# A helical minibinder against a Helicobacter STAS domain

We began with an 85-residue minibinder that laid its first helix across a mostly helical face of its target, a STAS domain-containing protein from an unclassified Helicobacter. All structures and effects here were computed, and none was measured by experiment.

The target: MKITISEAEKNQPFLAIEGKIKTYEDFLEFKNSIEVVLEKNKNKSALFLFFIDTYPINSYAIGYLMKLKENDGIDLQLYTNNMKTLNLFKYLELDKKFQIIIKQTKDR

The starting binder: SKEERERREALYYKLLPDVYVSRRRLIRINEESGGKLSGIVDVIREMVNEVERLMNEKPNEEVEKKILKTMKKIKGVRKYLDAIQ

The two are predicted to dock like this:
Amino acid sequence: MKITISEAEKNQPFLAIEGKIKTYEDFLEFKNSIEVVLEKNKNKSALFLFFIDTYPINSYAIGYLMKLKENDGIDLQLYTNNMKTLNLFKYLELDKKFQIIIKQTKDR
Amino acid sequence: SKEERERREALYYKLLPDVYVSRRRLIRINEESGGKLSGIVDVIREMVNEVERLMNEKPNEEVEKKILKTMKKIKGVRKYLDAIQ
Repeated sequence: MKITISEAEKNQPFLAIEGKIKTYEDFLEFKNSIEVVLEKNKNKSALFLFFIDTYPINSYAIGYLMKLKENDGIDLQLYTNNMKTLNLFKYLELDKKFQIIIKQTKDR
Repeated sequence: SKEERERREALYYKLLPDVYVSRRRLIRINEESGGKLSGIVDVIREMVNEVERLMNEKPNEEVEKKILKTMKKIKGVRKYLDAIQ
């Protein structure tokens, strides 16, 4: 799993996640990276996450996303290039809680 | 300790999707049965509500044991209901 931190337009925080969030260690890296970004962007309420071939995603990571939205009021903007990732969210009925959009990756 | 706090917090995150899915599945079961299973659906709903209340309490070992025990009951009864649908 590789995480790239950047900014979207208007200096919105953006994370690109490449590969699986399968193990507890993967979850901790995912969570810690988001915490760093949120700490640096305390005045922003939106967070952009791009899941690039990110399948599976374990329950720890999904629950953390739910906590960010429900408890912390974070406006999560979710994107993925992978239909399996989208279908996982649909199977868990999380497409009713989050907007997740299919988006092509750049040439990588 | 830091490791113990992280483990307890991670348990909370792991439970959130299970609770959410359980609630969504109960809604579907009750609708598909035309309300004929409403009694047992209500019992499970009360167990899901109890887990949510416990998740909002300050975590300790006793609360964690009660959450896990109740979630095991919820999953067991839900599997039974899925099998008879």

Along that helix, binder A10, Y13 and K14 met an aromatic patch around target Y60, while binder Y12 hydrogen-bonded to target N71. Binder L16 and P17 covered target G63 and M66. Farther on, binder Y20 and V21 reached target L94 and L92, and binder R24 and R28 formed salt bridges with target E93.

## The middle of the interface and its supporting helices

Our first mutant, E57->I, changed a helix 2 glutamate that made no lasting target contact. The predicted effect on binding was unfavorable. No reliable bound arrangement emerged, which the contacts did not explain.

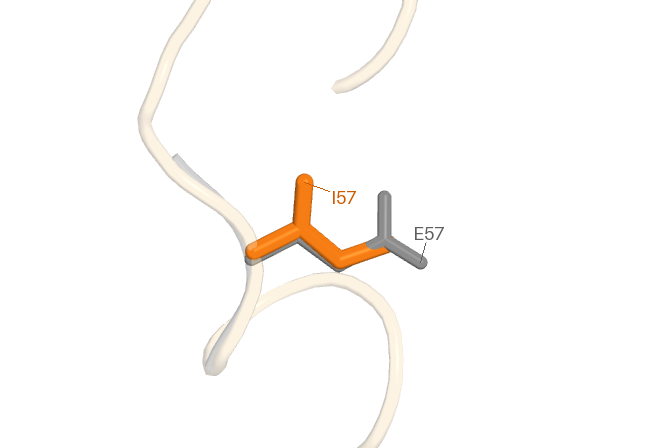
E57->I overlaid on the earlier pose, with the old side chain gray, the new one orange and no target residue, otherwise blue, near enough to draw. In every panel, a dashed line is a polar contact in that particular model; the text follows the consensus of the predictions, so the two can differ.

L16->F replaced the leucine lying against target G63, M66 and K67. The prediction: a much worse binder. The mutant could not be placed with confidence, perhaps because the rigid ring fitted poorly against the target helix.

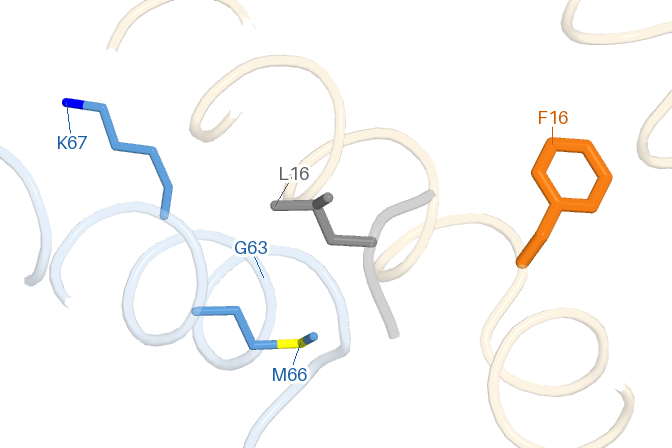
L16->F overlaid on the earlier pose beside target G63, M66 and K67.

M55->K changed a helix 2 methionine with no persistent partner on the target. With this mutation, the complex was expected to be more stable, and it became the current lead. The lysine just grazed target N71, and binder A10 gained contact with target F27, suggesting a small shift in seating.

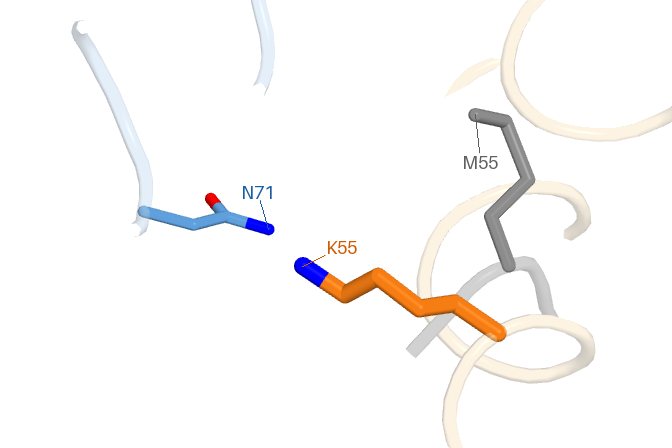
M55->K beside target N71.

Next came L16->M, where the leucine now touched target G63 and M66. In predicted binding, this was a large step backward. No dependable pose remained, so hydrophobicity alone was apparently insufficient here.

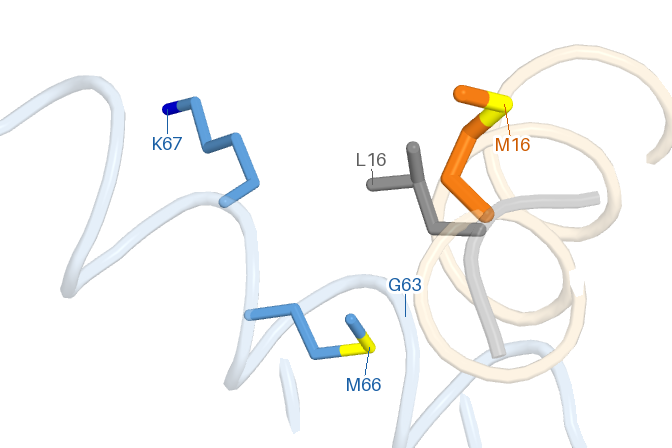
L16->M overlaid on the earlier pose beside target G63, M66 and K67.

In P17->L/D18->Y/E57->I/I67->M, only the proline had steadily touched the target, at S59, I62, G63 and M66. Against the current lead, the computed advantage went strongly to the mutant, and all four mutations were carried forward. Binder L17 traded target G63 for L94, binder Y18 brushed target S59, and the other two stayed clear. Leucine plausibly filled the hydrophobic patch better, although no mutation could be credited separately. Notice that E57->I had lost on its own.

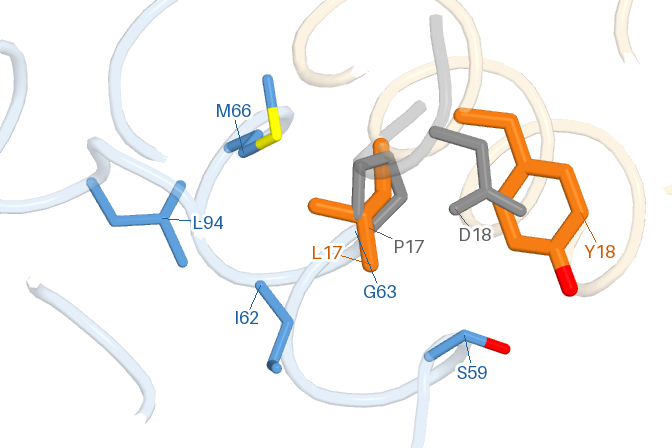
P17->L/D18->Y with target S59, I62, G63, M66 and L94.

Y13->H/L16->Q/Y18->L/R24->N replaced a tyrosine nestled among target F27, K31, G63, Y64 and K67, plus residues touching target K67, S59 (faintly) and E93. The computed call on binding was strongly unfavorable. No convincing complex formed, possibly because nonpolar packing and a salt bridge were given up together.

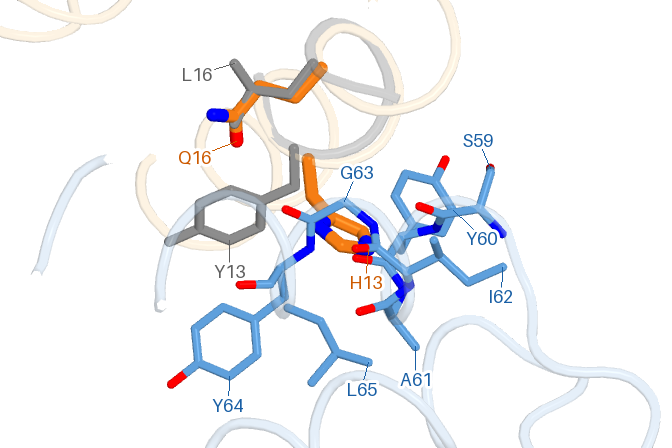
Y13->H/L16->Q overlaid on the earlier pose beside target residues S59 through L65.

L17->S shortened the side chain resting on target S59, I62, M66 and L94. The modelled result: a far worse binder. Serine reached only target S59 and I62, and binder Y20 lost its hold on target E93 and L94. A small polar residue probably left the hydrophobic patch unfilled and unsettled its neighbor.

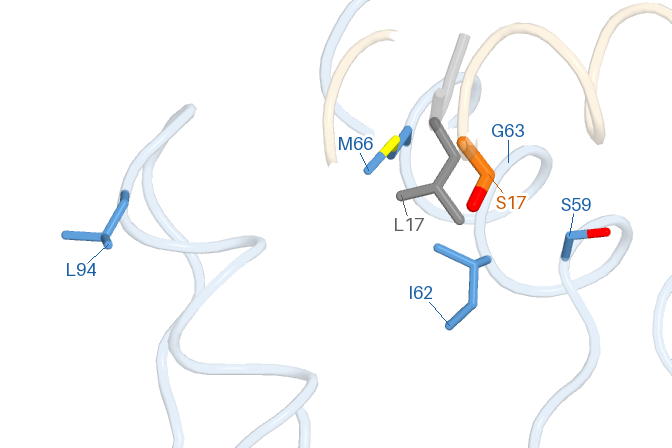
L17->S with target S59, I62, G63, M66 and L94.

## The aromatic patch and the charged end

In E6->Q/L11->K/K14->R/K55->R, the first two residues had only skimmed the target, while the lysines leaned on target Y60 and N71, respectively. With these mutations, the complex was predicted to be less stable. Binder R14 added hydrogen bonds to target S59 and Y60, and little else changed, so the contacts did not account for the loss. Extra hydrogen bonds need not help, since polar groups must give up water to form them.

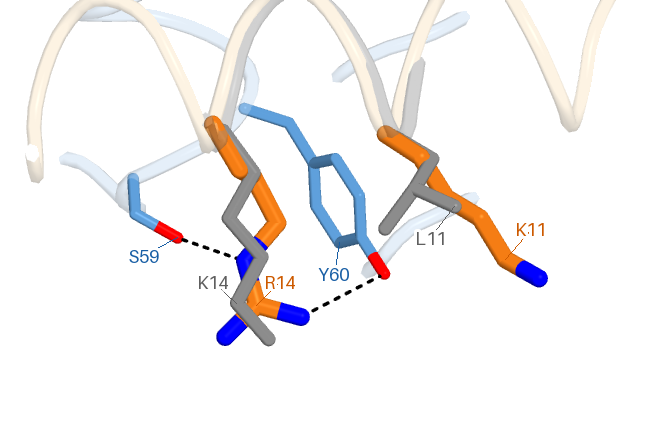
L11->K/K14->R with target S59 and Y60.

E6->D/Y13->L/Y20->S/R24->M altered a peripheral glutamate, the tyrosine in the aromatic patch, an arginine paired with target E93, and binder Y20. That second tyrosine lay against target M66, E93, L94 and K97 and hydrogen-bonded to the E93 backbone. For binding, this was a major predicted setback. No trustworthy pose emerged, plausibly reflecting the loss of two rings and a charge pair.

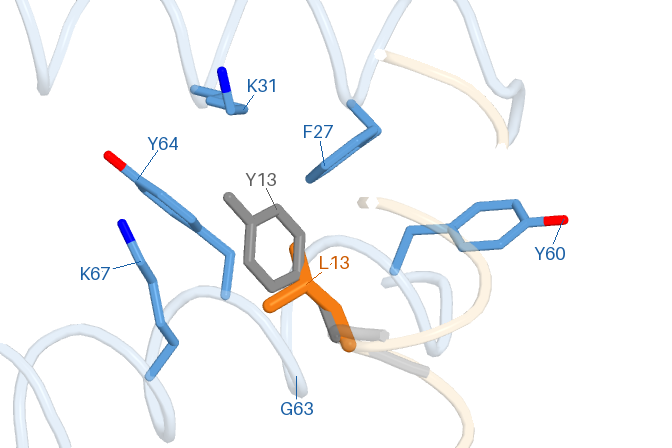
Y13->L with target F27, K31, Y60, G63, Y64 and K67.

R7->H/A10->E/Y20->H/R28->G changed that same Y20, an arginine grazing target Y24, an alanine tucked against target Y24, F27 and Y60, and the other arginine paired with target E93. The modelled advantage lay heavily with the current lead. The mutant found no clear placement. A carboxylate among aromatic rings could have been costly, as could a helix-weakening glycine, but these effects were not separated.

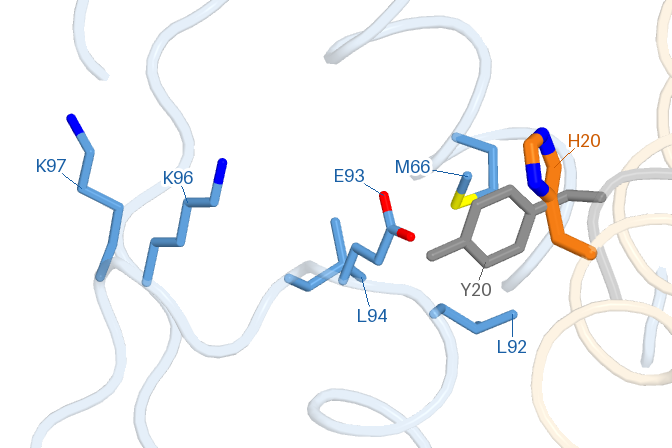
Y20->H with target M66, L92, E93, L94, K96 and K97.

R7->D/Y13->Q/L16->Q/Y20->E replaced the arginine near target Y24, both broadly contacting tyrosines and the leucine on target K67. The predicted verdict on binding was very unfavorable. No reliable complex appeared, probably because flexible polar side chains could not reproduce the nonpolar packing.

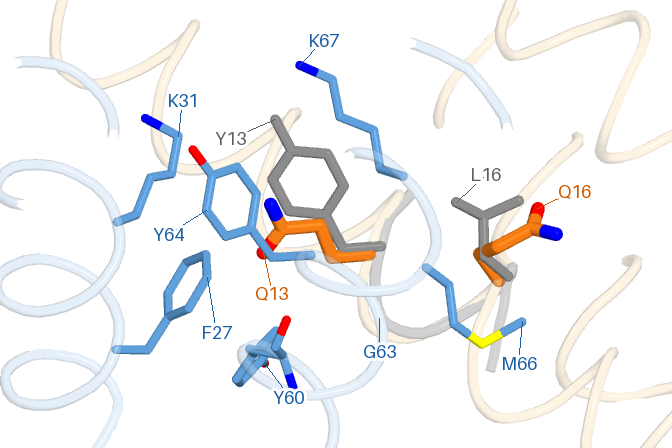
Y13->Q/L16->Q overlaid on the earlier pose near target F27, Y64, M66 and K67.

R7->Q alone changed the arginine that brushed target Y24. The prediction: a worse binder. Glutamine actually sat more closely against that ring, so packing did not explain the result. Losing the positive charge may have mattered.

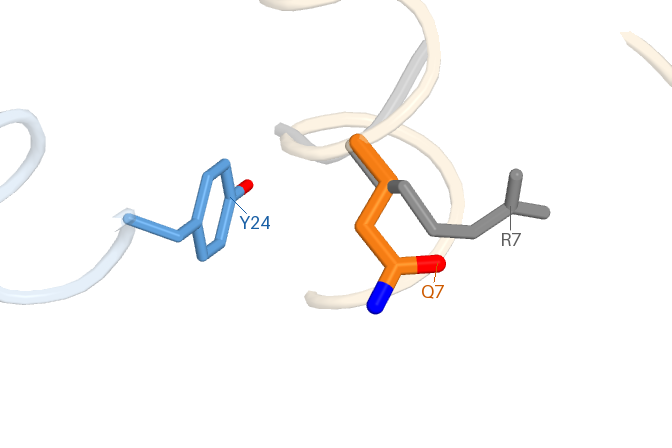
R7->Q beside target Y24.

## Behind and along the contact helix

I44->L changed a helix 2 residue with no lasting contact to the target. With it, the complex was expected to be much more stable, and this mutant became the current lead. Leucine also stayed off the target, yet binder R7, Y18 and R24 now settled against target Y24, S59 and K96, respectively. Leucine favors helices more than isoleucine does, and it may have supported the contact helix better.

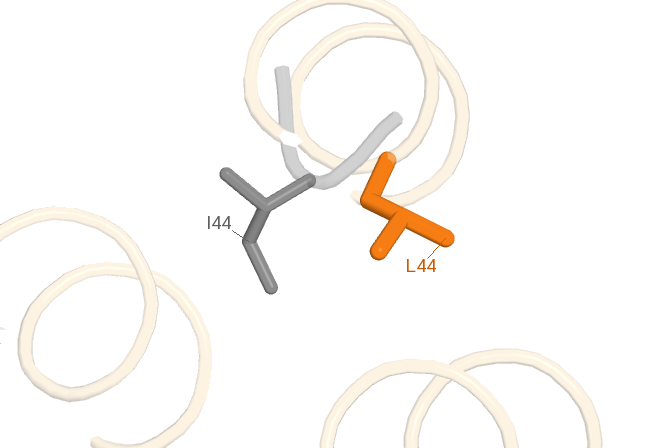
I44->L with the old binder overlaid on the new pose and no target residue near enough to draw.

L16->M then recurred in this background, where the leucine touched only target K67. In computed binding, it fell far behind the current lead. Methionine reached target M66, K67 and E70, while binder Y18 slipped from target S59. Together with the phenylalanine result, this suggested that leucine's compact, branched shape mattered more than reach.

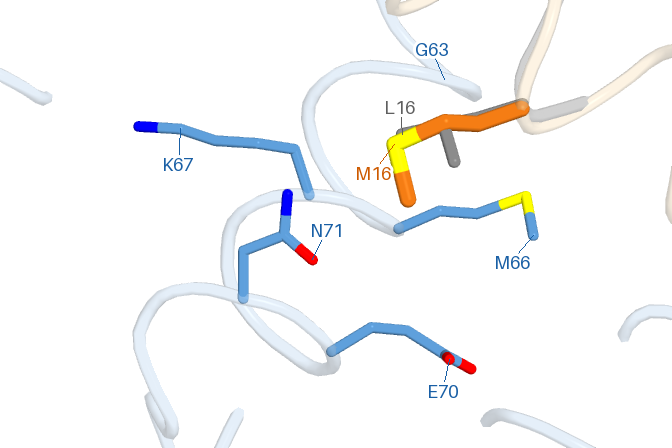
L16->M with target G63, M66, K67, E70 and N71.

E9->R/A10->M/L17->A/R24->D altered a glutamate skimming target K31, the alanine in the aromatic patch, the leucine in the hydrophobic patch and an arginine paired with target E93. The predicted comparison went overwhelmingly to the current lead. No credible pose remained. Crowding at binder position 10, a gap at 17 and repulsion between binder D24 and target E93 were all possible causes.

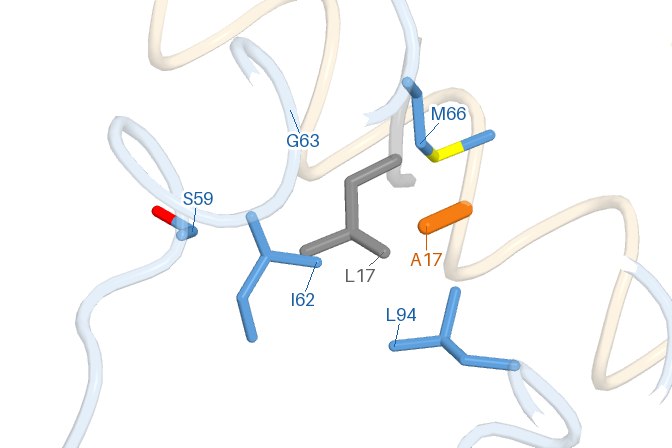
L17->A overlaid on the earlier pose beside target S59, I62, G63, M66 and L94.

Y12->M replaced the tyrosine hydrogen-bonded to target N71. The computed call on binding was sharply unfavorable. Methionine kept no steady contact, and binder R7 and Y18 loosened from target Y24 and S59. The tyrosine's hydrogen bond may therefore have helped to position the helix.

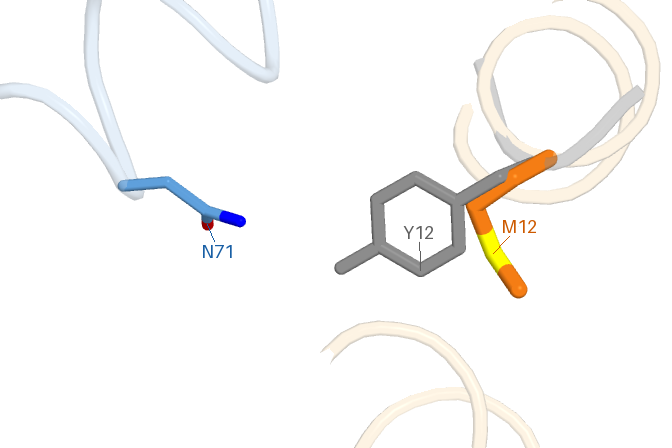
Y12->M beside target N71.

Y13->G removed the ring lying among target F27, K31, G63, Y64 and K67. The expectation: a far worse binder. It could not be confidently placed, probably because glycine both emptied that site and made the helix more flexible.

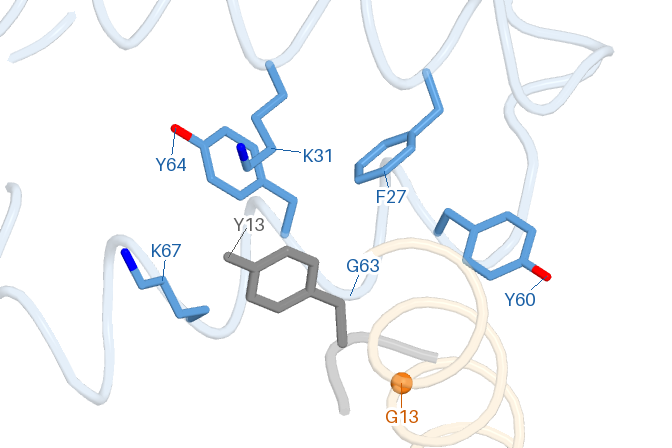
Y13->G overlaid on the earlier pose beside target F27, K31, Y60, G63, Y64 and K67.

## The whole interface

The best design carried P17->L/D18->Y/I44->L/M55->K/E57->I/I67->M. It was predicted to bind far better than the start, with a confidently modelled interface.

Its sequence: SKEERERREALYYKLLLYVYVSRRRLIRINEESGGKLSGIVDVLREMVNEVERLKNIKPNEEVEKKMLKTMKKIKGVRKYLDAIQ

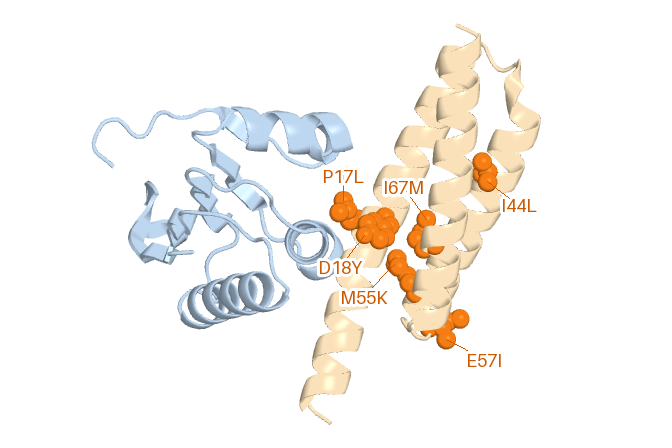
The final complex, with the target pale blue, the binder pale orange and side chains that differ from the start as orange spheres.

So what did this target want? The predictions favored a helix presenting Y13 to the target's aromatic patch, L17 to target I62, M66 and L94, L16 to target K67, and Y12 to target N71. Single mutations supported each of these choices and, less strongly, arginine at binder position 7. The favored design also kept a small A10, an aromatic Y20, and R24 and R28 facing target E93, although these binder positions were changed only in groups. On helix 2, the predictions preferred L44 and K55, a reminder to look beyond the contact helix.

They argued against phenylalanine or methionine at binder position 16, a small polar residue at 17, and losing the tyrosines at 12 or 13. They also cautioned against assuming that added contacts make a better design.